The binder covers a mixed surface on its target, the ribosomal protein bS18-alanine N-acetyltransferase from Rhodobacterales. The patch runs from a helix with charged side chains, across several strands, to a stretch rich in arginine and tyrosine.

Target sequence: MTRTATQMAALHARAFSRGGAWTRKDFEELLVARNMTICHHDHGFAVLRIVPPEAEILTIAVDPSHQGKGFGRVLLQELMAHAQEARVEDIFLEVDSTNHAARALYASAGFDETGLRKNYYRYKNGAFGDAILLAKTFFY

The starting design is a 94-residue minibinder: MEKEFTIRISKKAEMLVRLDEDGIVVLDPIRGRLTYVHQLIAKKLEERGFDVRLNPPYPIPEDESEEDLLEKANEDVDATFDPDDIVEDIIRRL

The predicted pose of the binder on its target:
């Protein structure tokens, strides 16, 4: 199921309701940008940028009404398959330190913590949040 | 009348610079891991009065110094570069 930038922004806003959701304009730019891979699922989508020898997971968004049902894992597995098909050596991402479900998902998929960026996110309520840097190395 | 051009940061790192229809400077990676590079260049461009958007639209950190960003950027691009020279080159070509 393919989504428009408007539909992606709406789902992203529901999934990242505390702050840090991307706008329709942001998704319009992502859709025309180089080296983007977008995976769509009925209840979510994910975006991967492949710039060999590296790839970056830009976002995984699952509709909150369908979270906890394995859709995030399916999307992550699809992104990793695309990265491996492109012979990517390292895949990386940034995740909110308080997003414990996503951190557990990435840990179970073999991602390791590589750093921390303090006060990286600014939430709607004016508070700040830390980003955890995660990476996984592929061996061929 | 959008303008775009590329800037080589190092042997393994290259970015696209674009001026969009709203007058916003957009930074895109072409090759290499450029998040810190883009955040550093964006901070410096904002100090010069430009509106900047990163693609992807990561935040431009307020609490990380330009010196810390440069150190991380140098590690990622496996080289050293002069961010002020890059910024001046961008401004000249806009």

Nothing here has been measured: all structures and effects on binding are computed predictions. Each mutant is built from and compared with the best design so far, the parent sequence.

## Glu4Gln/Arg18His

The call for Glu4Gln/Arg18His is that predicted binding stays flat, so the parent sequence stands. Binder Arg18 forms a salt bridge with target Glu29, which histidine only grazes, and position 4 loses a faint contact. A new bridge from binder Glu21 to target Lys25 may compensate.

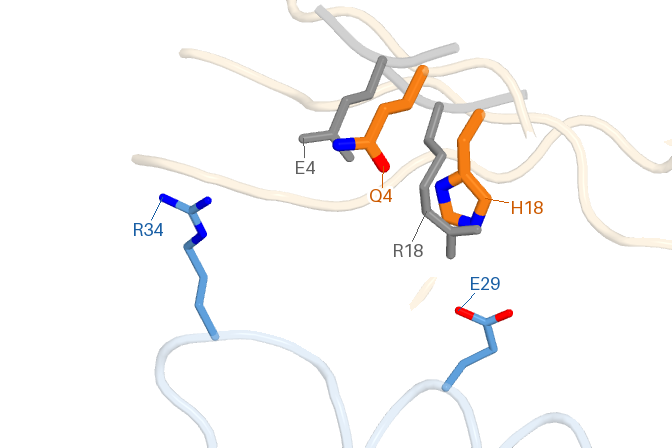
Arg18His and Glu4Gln near target Glu29 and Arg34, with old side chains gray, new ones orange and target residues blue. Here and below, any dashes link polar atoms that lie close in one sampled model; the text follows the consensus of the predictions, so the two can differ.

## Val26Phe/Asp63Asn

For Val26Phe/Asp63Asn, modelled binding heads upward, and this mutant becomes the parent sequence. Valine makes no lasting contact, but the larger phenylalanine rests against target Lys25 and Glu29, plausibly on their hydrocarbon stems. Asp63 hydrogen-bonds to target Asn119; asparagine bonds to that residue's backbone and also nestles against it. Either mutation could be responsible.

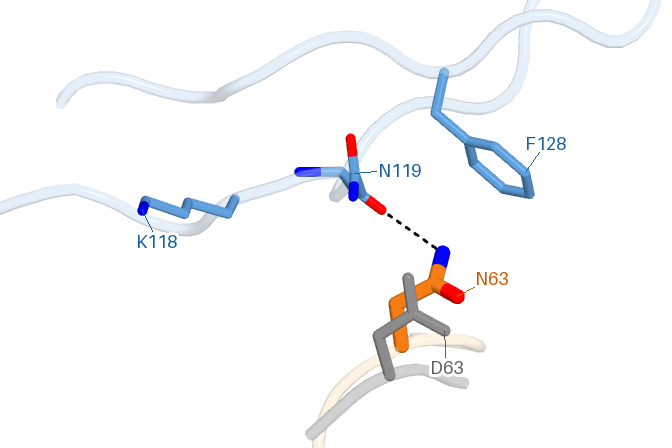
Asp63Asn beside target Lys118, Asn119 and Phe128.

## Ile30Glu/Leu69Trp

Ile30Glu/Leu69Trp has a strongly unfavorable predicted effect and is dropped. The original side chains only brush the target, Ile30 at Arg34 and Asn35, Leu69 at Arg117, and neither replacement holds a contact. The binder shifts, and its Asn63 leaves target Asn119. Disturbed packing within the binder is one possible cause.

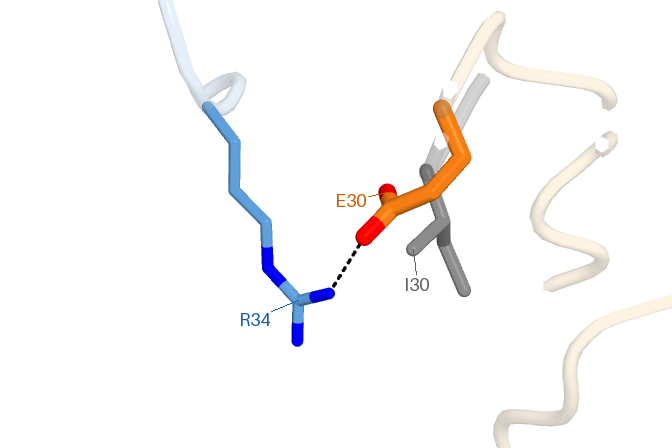
Ile30Glu near target Arg34.

## Tyr36Phe/Gln39Arg

The Tyr36Phe/Gln39Arg mutant is expected to be much less able to bind. In the parent sequence's first helix, Tyr36 leans on target Arg117, while Gln39 hydrogen-bonds to target Arg117 and Tyr120. The mutant finds no reliable placement. A positive charge so near Arg117 is a reasonable suspect, though the lost hydroxyl could matter too.

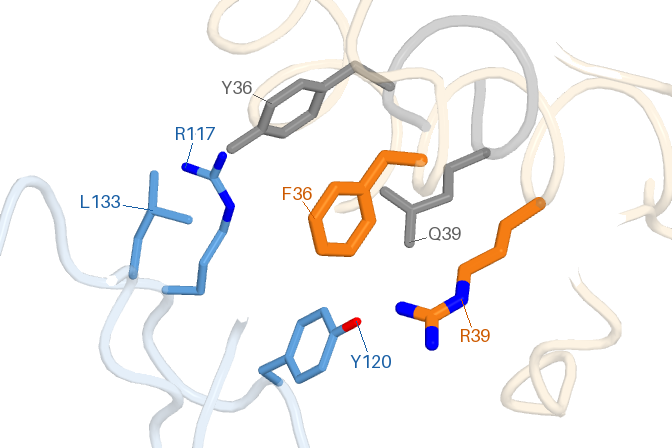
Tyr36Phe and Gln39Arg with target Arg117, Tyr120 and Leu133.

## Phe26Thr/Gln39Pro

With Phe26Thr/Gln39Pro, the computed call is that binding goes down. Threonine gives up the ring's contact with target Lys25 and Glu29. Proline cannot make glutamine's hydrogen bonds to target Arg117 and Tyr120, and may strain the helix. New contacts around target Val51 to Glu54 apparently fail to make up the difference.

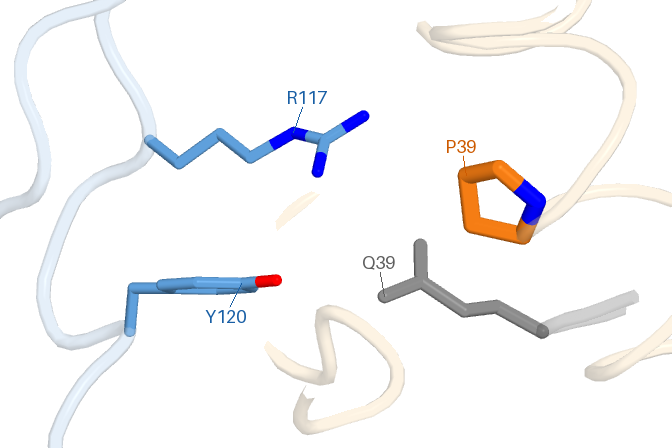
Gln39Pro beside target Arg117 and Tyr120.

## Pro56Asp/Pro57Tyr

Pro56Asp/Pro57Tyr sends predicted binding sharply downward. In this binder loop, Pro56 sits on target Leu58, and Pro57 fits against target Trp22, Asp26 and Leu30. The mutant has no dependable bound position. Prolines offer compact nonpolar surfaces and stiffen a loop, and a charge alongside a bulky ring probably undoes both benefits.

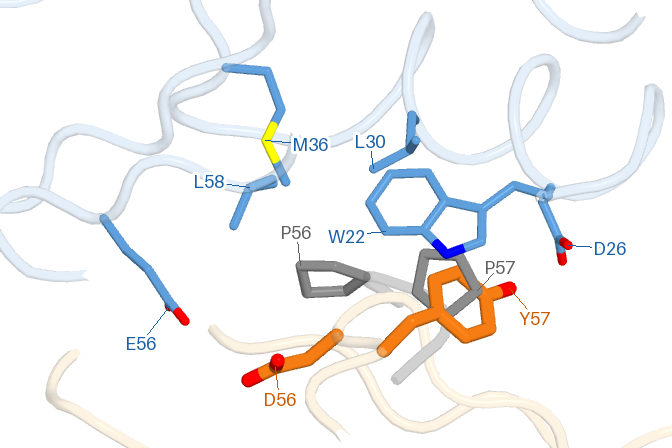
Pro56Asp and Pro57Tyr, laid onto the parent sequence's pose, near target Trp22, Asp26, Leu30 and Leu58.

## Arg33Ser/Tyr58Leu

The modelled effect of Arg33Ser/Tyr58Leu is heavily unfavorable. Binder Arg33 lies against target Phe92, and binder Tyr58 both touches and hydrogen-bonds to target Glu56. Serine is far shorter than arginine, and leucine has no hydroxyl to offer. With no convincing complex for the mutant, the two losses cannot be weighed separately.

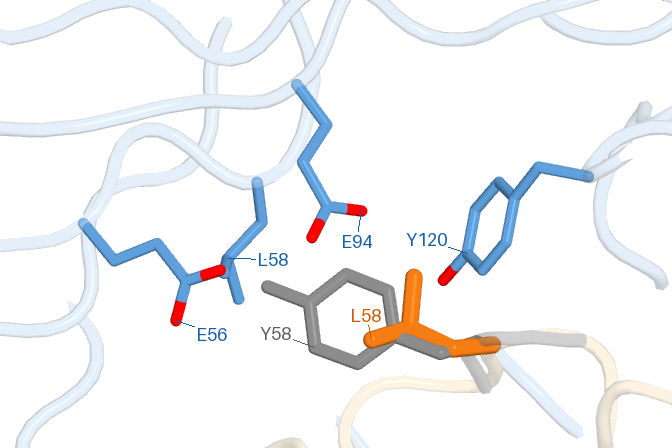
Tyr58Leu, laid onto the parent sequence's pose, near target Glu56, Leu58, Glu94 and Tyr120.

## Glu66Asp/Lys72Glu

Glu66Asp/Lys72Glu is predicted to leave the binder better able to bind, and both mutations carry forward. These positions in the second helix make no sustained target contact before or after, so direct contacts do not explain the result. Elsewhere, binder Arg33 gains a salt bridge to target Glu54.

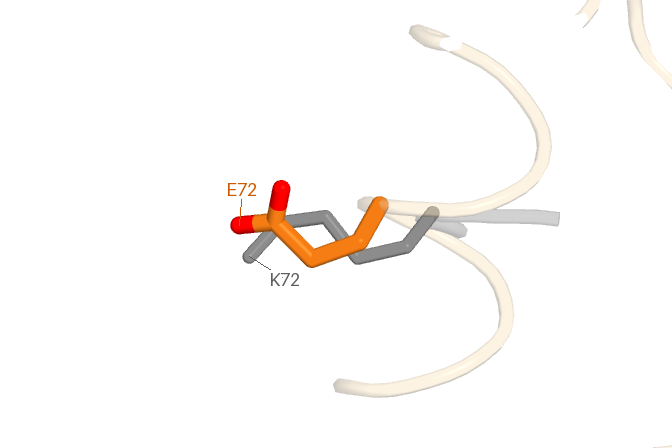
Lys72Glu, with no target residue close enough to draw.

## Thr35Lys/Tyr36Ile

The call on Thr35Lys/Tyr36Ile is that modelled binding goes up, making it the new parent sequence. Thr35 only skims the target, whereas lysine reaches target Glu56 and Glu94 and forms salt bridges with both. That pairing likely outweighs the nearby positive charge of target Arg117. Isoleucine touches Arg117 more lightly than tyrosine, and its own contribution is unresolved.

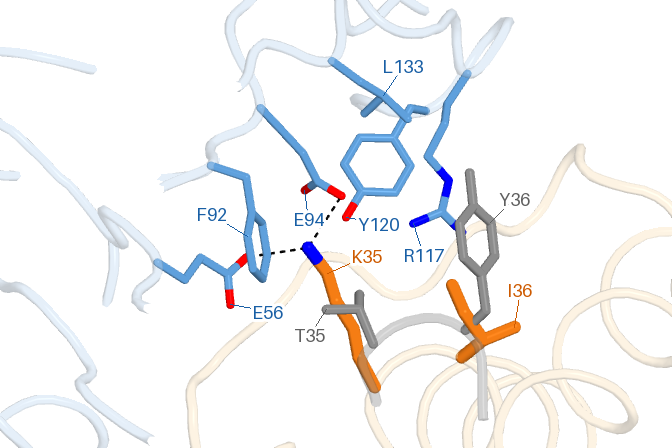
Thr35Lys and Tyr36Ile with target Glu56, Phe92, Glu94 and Arg117.

## Phe26Glu/Glu62Pro

For Phe26Glu/Glu62Pro, the predicted direction is steeply downward. Glutamate replaces the ring's packing with a negative charge beside target Glu29, while proline removes Glu62's salt bridge to target Arg122. The binder moves, and its Arg18, Asp20 and Asp22 lose their bridges to the target helix. Both mutations look electrostatically costly.

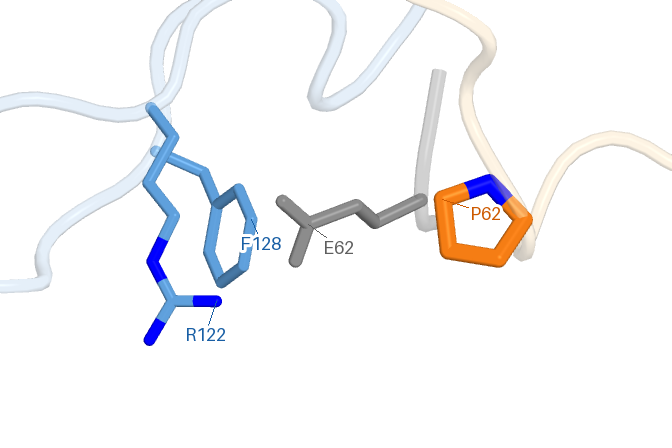
Glu62Pro near target Arg122 and Phe128.

## Ile36Trp/Leu69Gln

Ile36Trp/Leu69Gln comes out as very unfavorable for computed binding. Tryptophan presses on target Arg117 more fully than isoleucine does, and glutamine loses Leu69's slight touch on that residue. These contacts hardly account for so large a drop, but they caution against equating more contact with a better design.

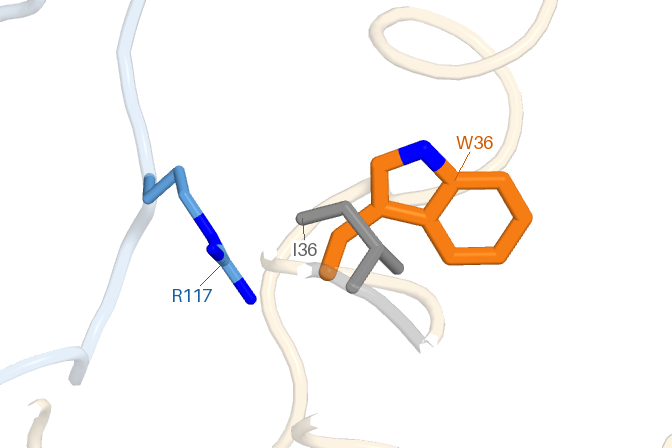
Ile36Trp beside target Arg117.

## Phe26Gly/Arg53Asn

The Phe26Gly/Arg53Asn mutant is expected to bind far less well. Glycine has no side chain to lay on target Lys25 and Glu29, and asparagine drops Arg53's salt bridge to target Asp26. The binder repositions and loses further bridges to that helix, suggesting that one or both original residues help hold this edge down.

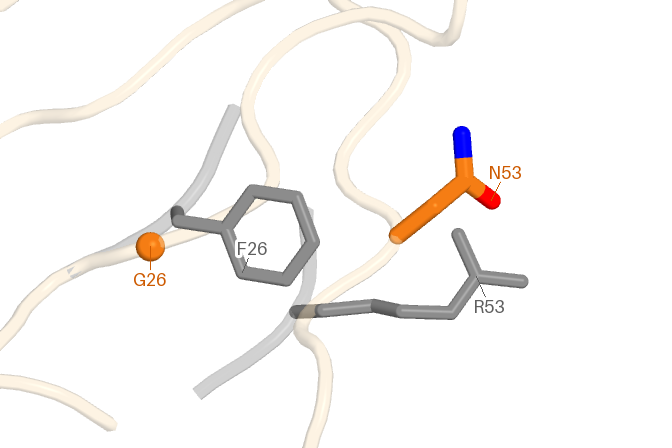
Phe26Gly and Arg53Asn, with the old binder laid onto the new pose and no target residue close enough to draw.

## Phe26Leu/Pro56Gln

The prediction for Phe26Leu/Pro56Gln is that binding falls a long way. No trustworthy complex emerges. Leucine keeps position 26 nonpolar but lacks the flat face presented to target Lys25 and Glu29. Glutamine is polar and flexible, probably a poor substitute for a proline tucked against target Met36, Arg49 and Leu58.

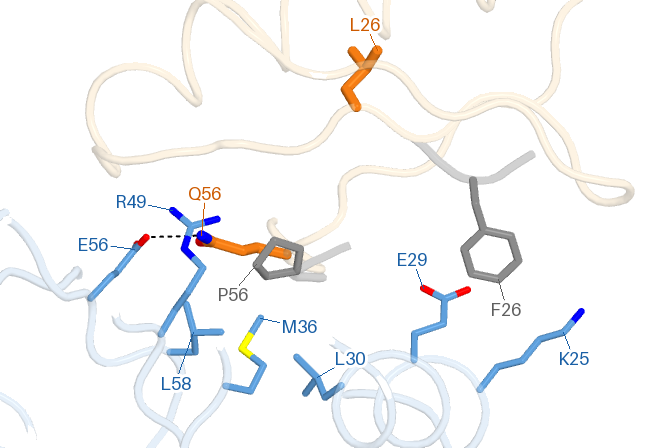
Phe26Leu and Pro56Gln with target Lys25, Glu29, Met36, Arg49 and Leu58.

## Pro59Leu/Glu64Lys

Pro59Leu/Glu64Lys points modelled binding sharply downward. Pro59 rests on target Tyr120 and Tyr121, while leucine meets target Gly20 instead. Lysine trades Glu64's packing and salt bridge with target Arg117 for a hydrogen bond to the backbone of target Lys118. Reversing the charge beside these basic residues seems a poor exchange.

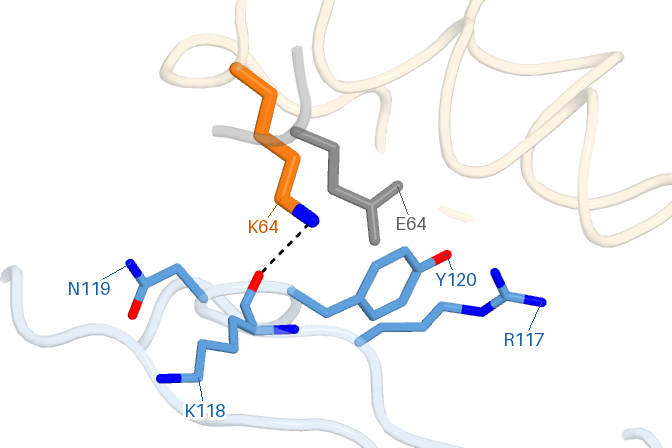
Glu64Lys near target Arg117, Lys118, Asn119 and Tyr120.

## Asp22Pro/Phe26Tyr

The predicted effect of Asp22Pro/Phe26Tyr is essentially nil, so the parent sequence stays. Binder positions 22 and 20 both lose their salt bridges to target Lys25, which suggests those are dispensable. Tyrosine preserves an aromatic ring, though it only brushes Lys25 and no longer packs against target Glu29.

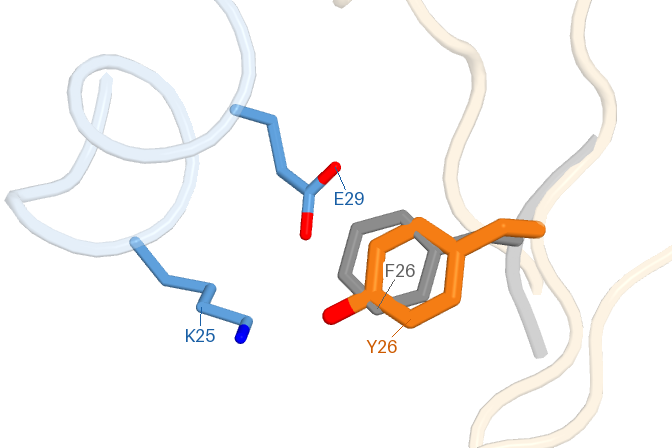
Phe26Tyr beside target Lys25 and Glu29.

## Gln39Arg/Glu62Gln

Gln39Arg/Glu62Gln is expected to leave the binder much less able to bind. Arginine gains a salt bridge to target Glu94 and leans on target Tyr120, but gives up glutamine's hydrogen bonds and sits near the like charge of target Arg117. Neutralizing Glu62 removes its bridge to target Arg122. Both Gln39Arg mutants fare badly, though neither isolates that mutation.

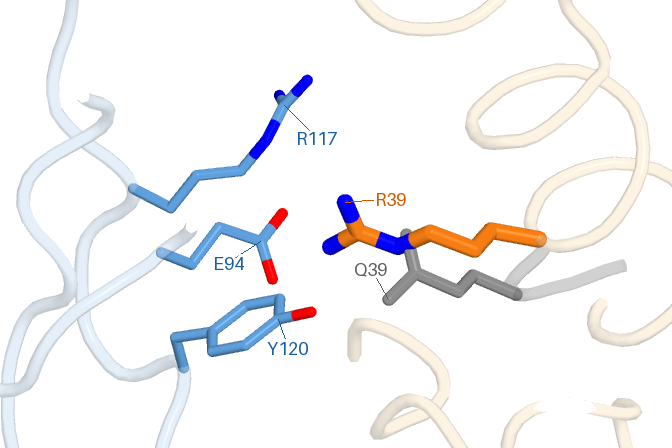
Gln39Arg with target Glu94, Arg117 and Tyr120.

## Pro57Gln/Leu69Ile

The computed call for Pro57Gln/Leu69Ile is a steep fall in binding. Glutamine keeps proline's contact with target Asp26 but loses nonpolar Trp22 and Leu30, and isoleucine no longer grazes target Arg117. The binder shifts, breaking salt bridges to the target helix. Lost proline packing is a plausible cause, although every mutant that changes Leu69 also does poorly.

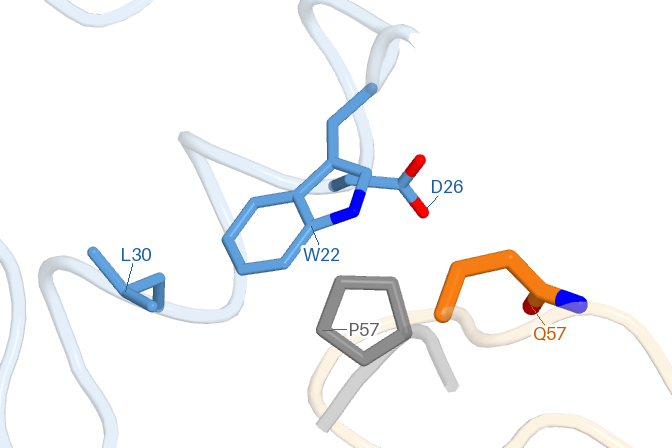
Pro57Gln near target Trp22, Asp26 and Leu30.

## Arg18Gln/Tyr58Phe

For Arg18Gln/Tyr58Phe, predicted binding turns strongly downward. Glutamine loses the salt bridge to target Glu29. Phenylalanine still contacts target Leu58 but cannot hydrogen-bond to target Glu56, and the binder slips into another position. Since the Arg18His mutant gives up the same bridge with little effect, the missing hydroxyl is the likelier cause.

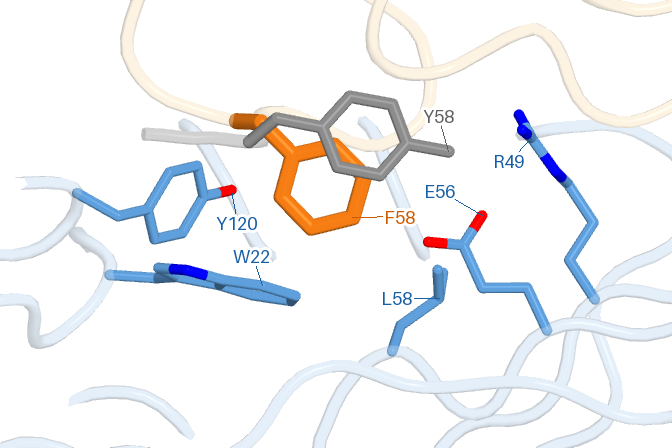
Tyr58Phe with target Trp22, Arg49, Glu56, Leu58 and Tyr120.

## What this target wants

The best design overall carries Val26Phe/Thr35Lys/Tyr36Ile/Asp63Asn/Glu66Asp/Lys72Glu. It is predicted to bind far better than the starting design, with a confidently modelled interface.

Final sequence: MEKEFTIRISKKAEMLVRLDEDGIVFLDPIRGRLKIVHQLIAKKLEERGFDVRLNPPYPIPENESDEDLLEEANEDVDATFDPDDIVEDIIRRL

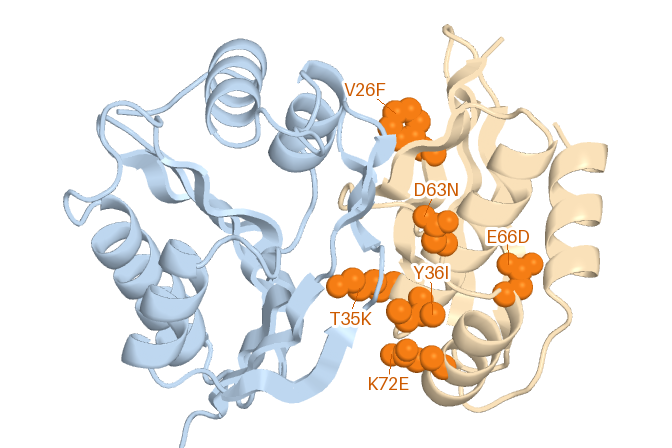
The final complex, with the target pale blue, the binder pale orange and side chains that differ from the start as orange spheres.

Because mutations come in pairs, preferences at single positions remain inferences. The predictions favor a proline-rich binder loop at the center: Pro56, Pro57 and Pro59 covering target Leu58, Trp22, Leu30 and the Tyr120/Tyr121 pair, with binder Tyr58 offering its hydroxyl to target Glu56.

Around that loop, they favor matched charges: binder Lys35 for target Glu56 and Glu94, binder Arg53 for target Asp26, and binder Glu62 and Glu64 for target Arg122 and Arg117. Position 39 appears to suit a neutral hydrogen-bonding glutamine, and position 26 an aromatic ring near target Lys25 and Glu29.

The models argue against replacing the loop prolines, removing the Tyr58 hydroxyl, putting positive charge at 39 or 64, or making position 26 small or acidic. Binder Leu69 is also safest left alone, however little it touches the target.